Scientist: The target is a DUF4186 domain-containing protein: MDISDYKKYKEIYKKLMKSEFRAKFQLNNQDKEYIKNKGINKIQNHAFEFLNTRIKPGFIKNDGKQTPMKGHPVFIAQHATATCCRGCIQKWHKFPKNKELTDEEVEYLVGLVMFWINIQMMD

The starting nanobody, numbered sequentially rather than by an antibody scheme, is: QLQLVESGGGLVQAGGSLRLSCTASGFALTMGWFRQGPGKEREFVASISVNFGKTYYADSVKGRFTISRDNAKNTLYLQMNSLKSEDTAVYYCAASHSPGLISLSQVDYWGKGTRVTVSS

This is the structural model for those sequences.
Amino acid sequence: MDISDYKKYKEIYKKLMKSEFRAKFQLNNQDKEYIKNKGINKIQNHAFEFLNTRIKPGFIKNDGKQTPMKGHPVFIAQHATATCCRGCIQKWHKFPKNKELTDEEVEYLVGLVMFWINIQMMD
Amino acid sequence: QLQLVESGGGLVQAGGSLRLSCTASGFALTMGWFRQGPGKEREFVASISVNFGKTYYADSVKGRFTISRDNAKNTLYLQMNSLKSEDTAVYYCAASHSPGLISLSQVDYWGKGTRVTVSS
């Protein structure tokens, strides 16, 4: 039986919340207001562009530093979901570093980022 | 939570055309159309990935139907040309949090459906 990625997101979210480092990231009221003003579809477009351009390449100079710690709410979501660098992605999501991510892998990471954002918006 | 609202269904003569629309209120990775004809199981028609724009079609509609999406309006379209009586069905908009959408098990959200009747 093919299983929706939504169930996969719930499982990995539980694991991420056991990490003290990952669990500390939260959207503040300014972040939530930004998301409401832009609309969730534009935030998804931002997440896709960041992951597709900054994370997808097979070789990344200074891997581990390509996602800012603050600024855009998507950056916060990337740190919370371990989608912020190729090392983190390999450790948590099992997509090997040193090879370009596939379009399906990029889509999965975008979905996970948006899943986390949705949870934050419901708080 | 994502809501899907379909429109554009109706009665059309064989050989004719219709365009279906579906507006979404939320995020999805893939959107698509399924249909259920009289006395039949719901079946895949077409889907499009939101981010990359990749399209997939059931063999029975290739060359006749075109799926597209307007990102600004978060609206999914199905242009149905060269309609046949076999295309008579309720057409359901579908959305998924999965990167692919070609089977019922991948669907996370359904619309209420819009009826298409193709007369001979």

Colleague: All the structures and binding effects we discuss are computed predictions, not measurements.

Scientist: Does S98D reduce the binder's affinity for the target?

Colleague: Yes, predicted affinity drops sharply. The binder's S98 hydrogen bonds to the backbone of target D5, and with aspartate there the complex has no reliable arrangement. A negative charge may be unwelcome beside the target's D2 and D5.

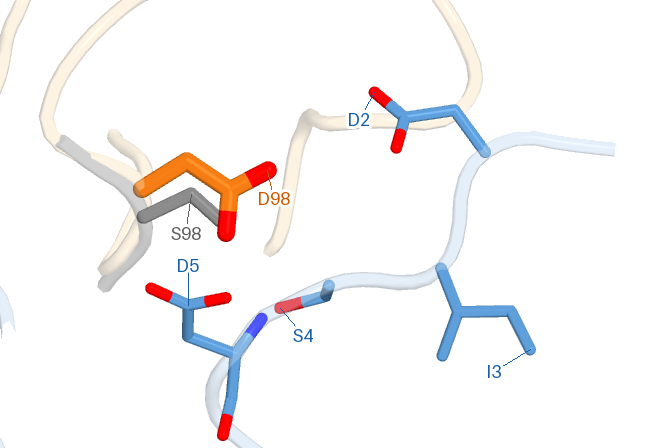
S98D is overlaid on the earlier pose near target D2 through D5, with the old side chain gray, the new one orange and target residues blue. The close-ups each come from a single predicted structure, whose polar contacts are dashed; only those that persist from model to model count as bonds in the text.

Scientist: What's V50Y likely to do to binding?

Colleague: It's predicted to diminish it greatly. The binder's V50 only grazes target Q44, and the tyrosine variant can't be placed with confidence. So small a contact doesn't explain the loss.

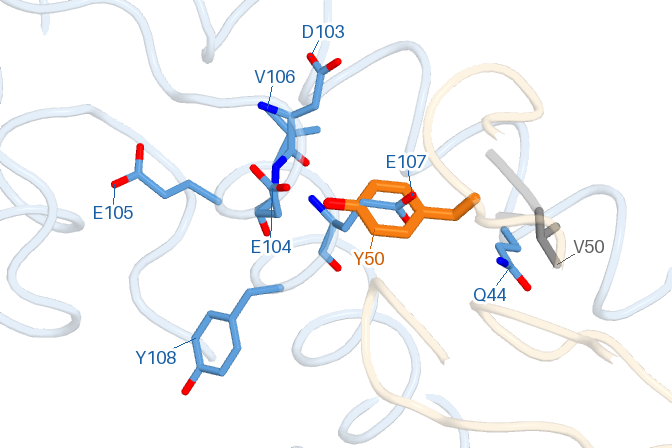
V50Y is overlaid on the earlier pose near target Q44 and D103 through Y108.

Scientist: Does Q106Y give stronger binding than the starting design?

Colleague: No, modelled binding weakens. The binder's Q106 rests against target D2, while the tyrosine's position is uncertain. A flexible polar side chain may suit that acidic neighbour better than a bulky ring.

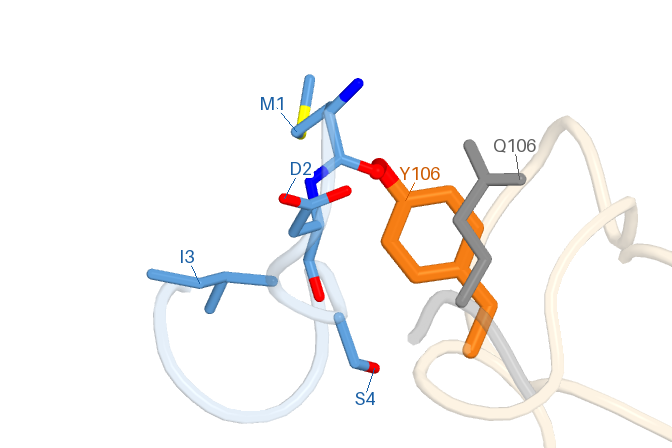
Q106Y is shown beside target M1 through S4.

Scientist: Do L29P, N51L and D108P together reduce affinity?

Colleague: Yes, computed affinity falls a long way, and no dependable pose emerges. Originally, binder L29 packs against target G111, binder N51 hydrogen bonds to target Q44 and E107, and binder D108 to target S4. Prolines can distort loops, but no single mutation can be blamed.

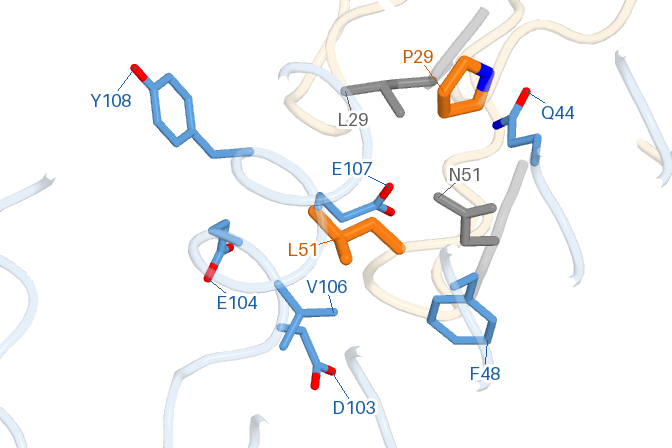
N51L and L29P are overlaid on the earlier pose near target Q44, F48 and E107.

Scientist: What are A28G, H97F and Q106E likely to do?

Colleague: They're expected to weaken binding severely. Binder A28 and H97 make backbone hydrogen bonds with target Q44 and Y9 respectively, and binder Q106 touches target D2. The new contacts are unclear. Glycine may loosen its loop, or glutamate may repel D2.

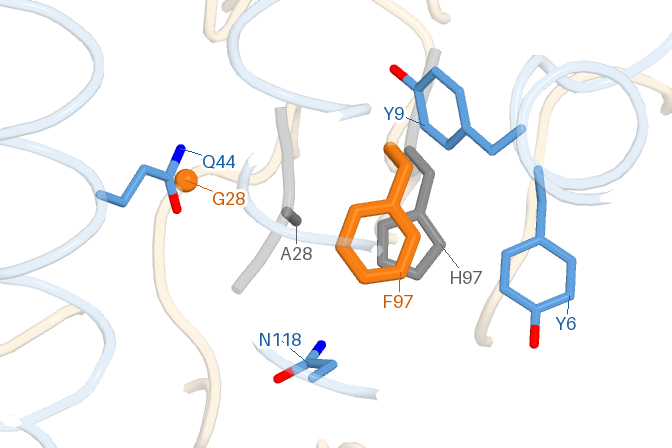
H97F and A28G are overlaid on the earlier pose near target Y6, Y9 and Q44.

Scientist: Does P99T bring stronger binding than the starting design?

Colleague: Yes, stronger binding is predicted, making this the current lead. The binder's proline only packs against target E107. Threonine keeps that contact and adds a hydrogen bond to it, which probably helps: a carboxylate welcomes a donor, and proline has none.

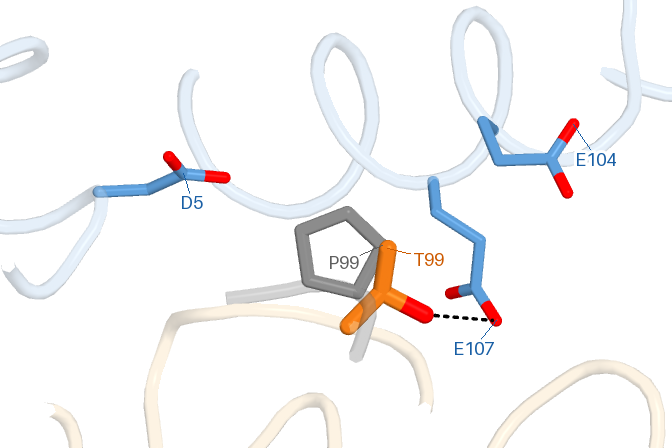
P99T is shown with target D5, E104 and E107.

Scientist: With P99T kept, does S98L reduce affinity?

Colleague: Yes, predicted affinity decreases steeply. Leucine has no hydroxyl to repeat serine's hydrogen bond with the backbone of target D5, and the variant finds no convincing pose. As with aspartate, a small neutral donor seems hard to replace.

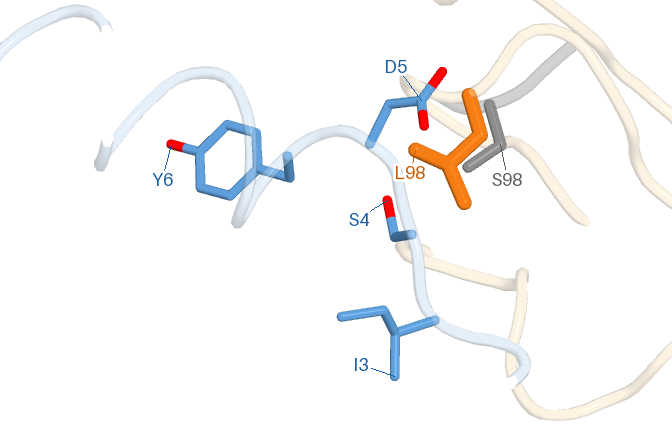
S98L is overlaid on the earlier pose near target I3 through Y6.

Scientist: What's V50T likely to do to binding?

Colleague: Diminish it substantially, by the prediction. Where valine brushes target Q44, threonine hydrogen bonds to it, and binder S49 gains a hydrogen bond to target E107. These contacts don't explain the loss; extra hydrogen bonds are no guarantee of improvement.

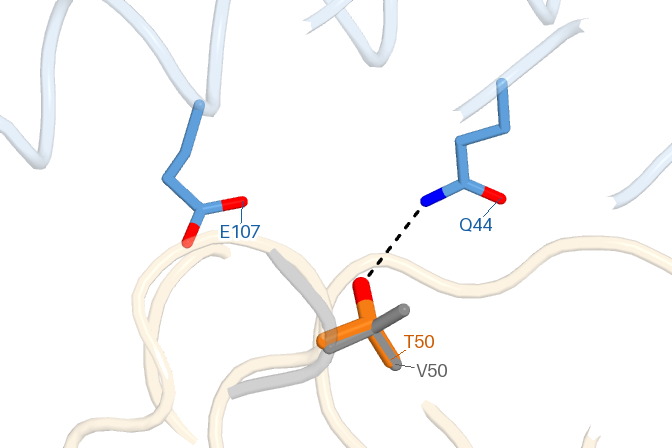
V50T is shown with target Q44 and E107.

Scientist: Does S98K give stronger binding than the current lead?

Colleague: No, computed binding weakens. Lysine only skims target I3 and D5, and the hydrogen bond to D5's backbone disappears. A complementary charge apparently doesn't make up for serine's specific interaction.

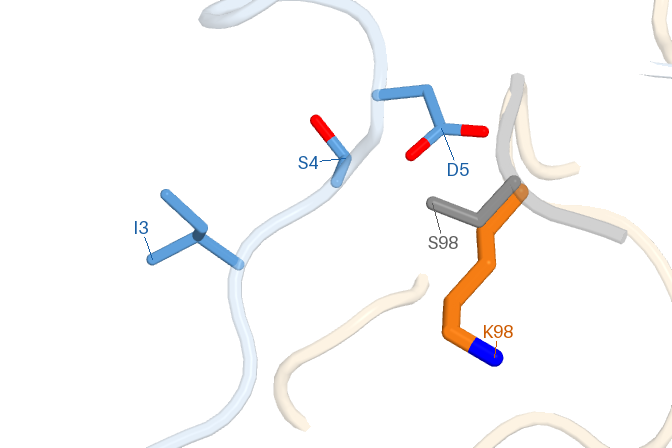
S98K is shown with target I3, S4 and D5.

Scientist: Do G26W, N51I and S105K reduce affinity?

Colleague: Yes, a large decrease is predicted, with no trustworthy placement. In the current lead, binder G26 lightly touches target I40 and N41, and binder S105 grazes target D2 and S4. Isoleucine can't reproduce asparagine's hydrogen bonds to target Q44 and E107, but added bulk at either other position could also be responsible.

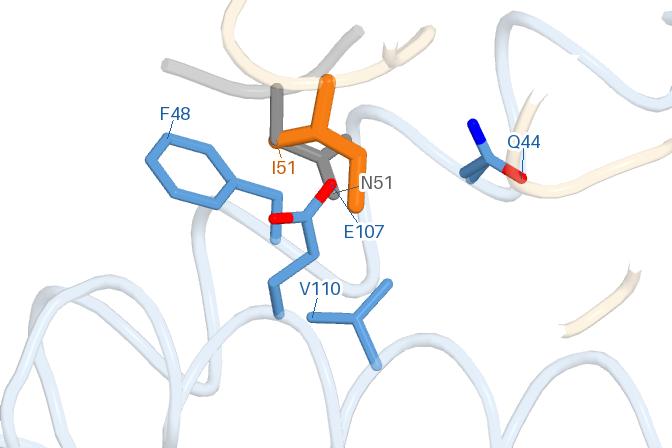
N51I is shown with target Q44, F48, E107 and V110.

Scientist: What's S49R likely to do?

Colleague: Likely nothing: predicted binding is about the same, so the current lead stays. Serine hardly reaches target E107, whereas arginine forms salt bridges with target E104 and E107. However, binder N51 loses its contacts with E107, and binder S98 trades its hydrogen bond to target D5 for packing. The gains and losses may cancel.

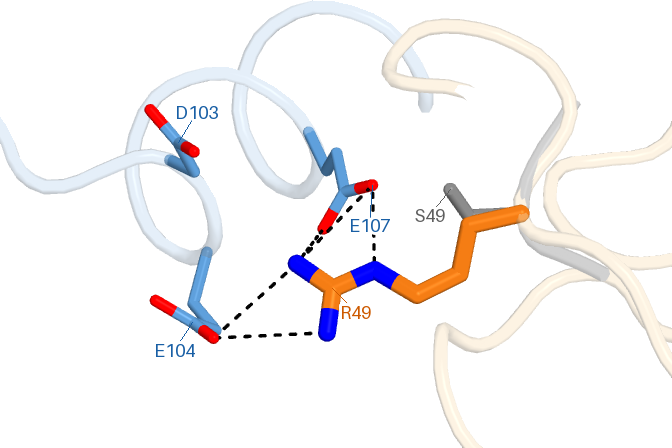
S49R is shown with target D103, E104 and E107.

Scientist: Do G26L, F27H and S103D bring stronger binding than the current lead?

Colleague: No, modelled binding is far weaker and the pose is uncertain. Binder F27 packs against target Q44, M114, F115 and N118, a partly hydrophobic patch that may suit histidine poorly. Binder G26 grazes target I40 and N41, and binder S103 grazes target D2, so crowding or charge repulsion could contribute.

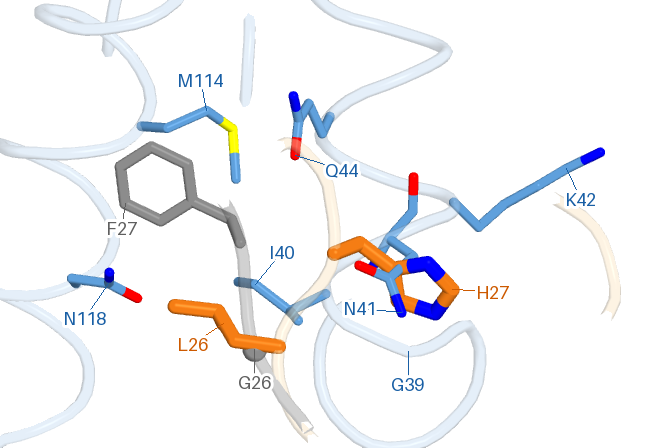
F27H and G26L are overlaid on the earlier pose near target I40, N41, Q44 and M114.

Scientist: Does L29I reduce the binder's affinity?

Colleague: No, predicted affinity increases, and L29I joins P99T in the current lead. Leucine packs against target G111; isoleucine reaches both G111 and target E107, while binder T99 gains contact with target E104. Branching closer to the backbone seems to fit this helix surface better.

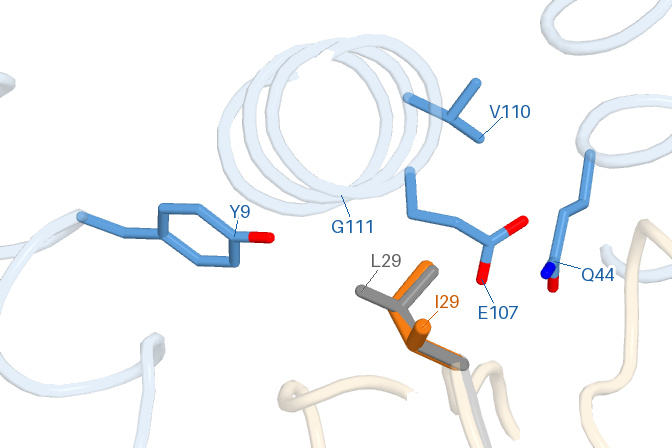
L29I is shown with target E107, V110 and G111.

Scientist: What are G26V, A28E and S105N likely to do to binding?

Colleague: They're predicted to diminish it greatly, leaving no credible pose. Beforehand, binder G26 brushes target I40 and N41, binder A28 makes its backbone hydrogen bond with target Q44, and binder S105 hydrogen bonds to the backbone of target D2. All three replacements are larger, so crowding is plausible, though their effects can't be separated.

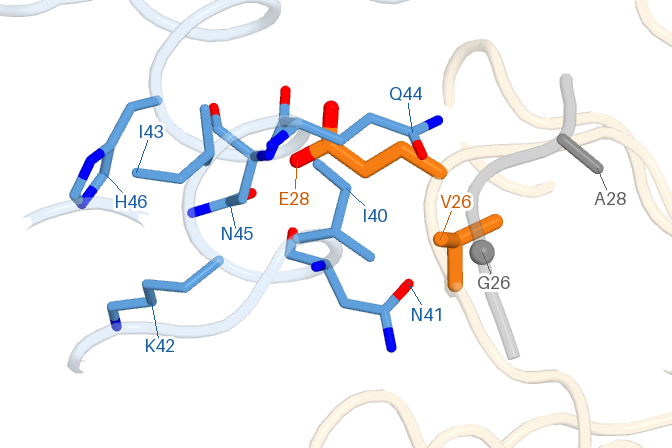
A28E and G26V are overlaid on the earlier pose near target I40 through H46.

Scientist: Does F27L give stronger binding than the current lead?

Colleague: No, computed binding weakens markedly. Leucine retains contact with target Q44 and M114 and picks up I40 and N41, but loses F115 and N118. In this design, the new contacts apparently don't compensate for the ring's reach.

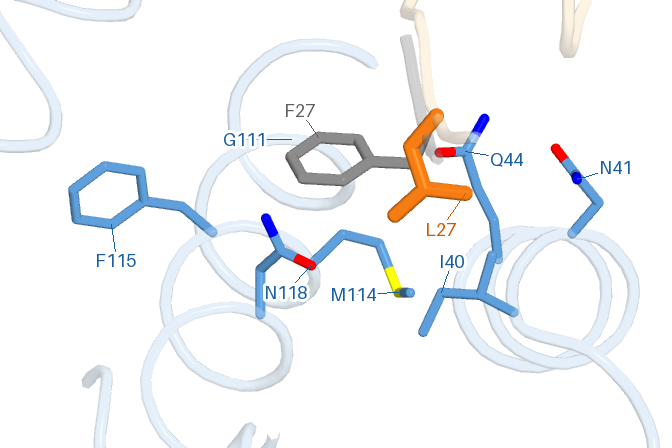
F27L is shown with target I40, N41, Q44, M114, F115 and N118.

Scientist: Does F52W reduce affinity?

Colleague: Yes, predicted affinity falls sharply. Binder F52 lies against target F48, N52, D103, V106 and E107. Tryptophan keeps all but E107, which instead accepts a hydrogen bond from binder S49. The wider double ring may fit poorly between these target helices.

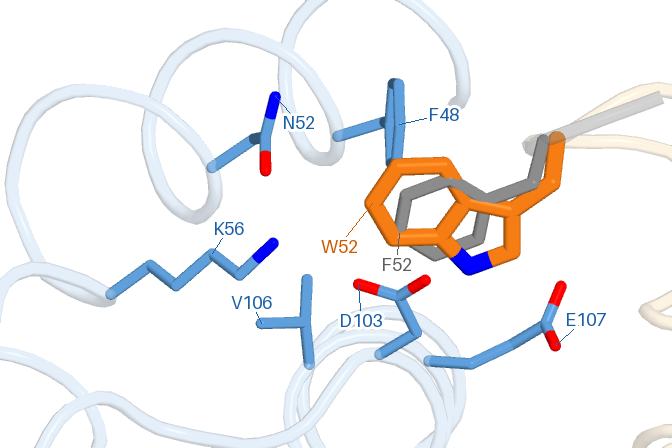
F52W is shown with target F48, N52, D103, V106 and E107.

Scientist: What are F27I, N51L and F52Y likely to do together?

Colleague: They're predicted to enhance binding, and all three enter the current lead. Binder Y52 keeps the ring's packing against target F48, D103, V106 and E107, and adds hydrogen bonds to target N52 and K56, presumably through its hydroxyl. Binder L51 gives up asparagine's hydrogen bonds but packs against target Q44, F48, E107 and V110, where F48 and V110 offer hydrophobic partners.

Binder I27 touches target I40, N41, Q44 and M114, just as the unfavorable L27 does, so those contacts alone can't explain the gain. Elsewhere, binder S49 gains a hydrogen bond to target E107, binder S98 adds packing with target D5, and binder N74 stops packing against target N41. No one mutation can take the credit.

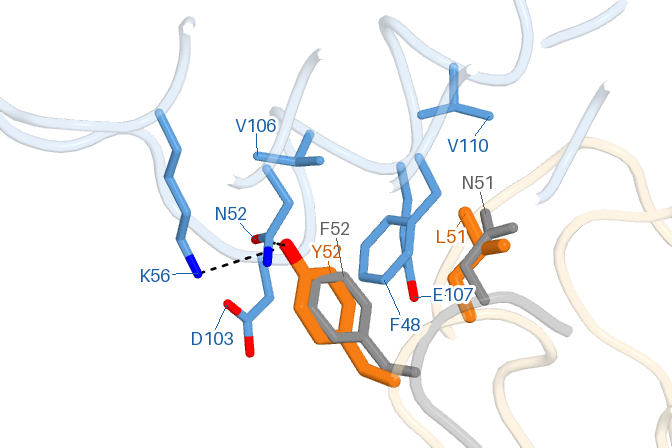
F52Y and N51L are shown with target F48, N52, K56, E107 and V110.

Scientist: Does G26H bring stronger binding than the current lead?

Colleague: No, much weaker binding is expected. Glycine just grazes target N41, and the histidine variant can't be positioned reliably. Every variant replacing binder G26 fares badly, and this one isolates the change. The loop may need glycine's small size or backbone freedom.

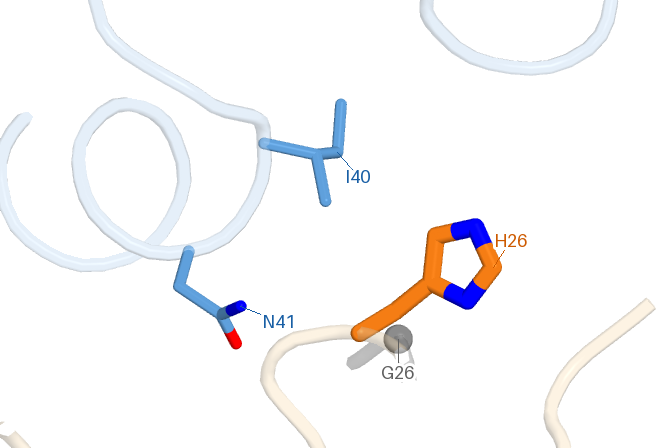
G26H is overlaid on the earlier pose near target I40 and N41.

Scientist: Which design is best overall?

Colleague: The one carrying F27I, L29I, N51L, F52Y and P99T. It has a confidently modelled interface and is predicted to bind far better than the start. Its sequence is: QLQLVESGGGLVQAGGSLRLSCTASGIAITMGWFRQGPGKEREFVASISVLYGKTYYADSVKGRFTISRDNAKNTLYLQMNSLKSEDTAVYYCAASHSTGLISLSQVDYWGKGTRVTVSS

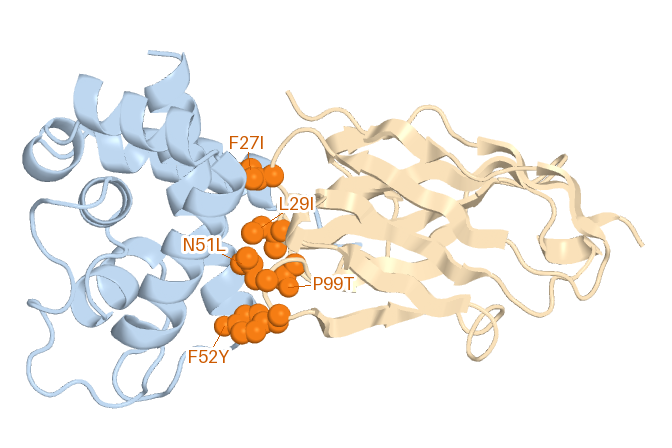
The final complex shows the target in pale blue and the binder in pale orange, with side chains that differ from the start as orange spheres.

Scientist: What does this target want from a binder?

Colleague: The predictions favor close packing against its helices, with well-placed hydroxyls. On the binder, that means branched hydrophobic residues at 29 and, as part of a combination, at 27 and 51, alongside a tyrosine at 52 that reaches target N52 and K56. Target E107 is the hub: binder I29, L51 and Y52 pack around it, while S49 and T99 hydrogen bond to it.

They also favor keeping the binder's polar contacts with the target's N-terminal stretch, through S98 and Q106, and probably S105 and D108, which change only in groups. Binder G26 and V50 look best left alone despite their slight contacts. Tryptophan at 52 and a lone leucine substitution at 27 are disfavored, and new hydrogen bonds or salt bridges don't by themselves ensure stronger predicted binding.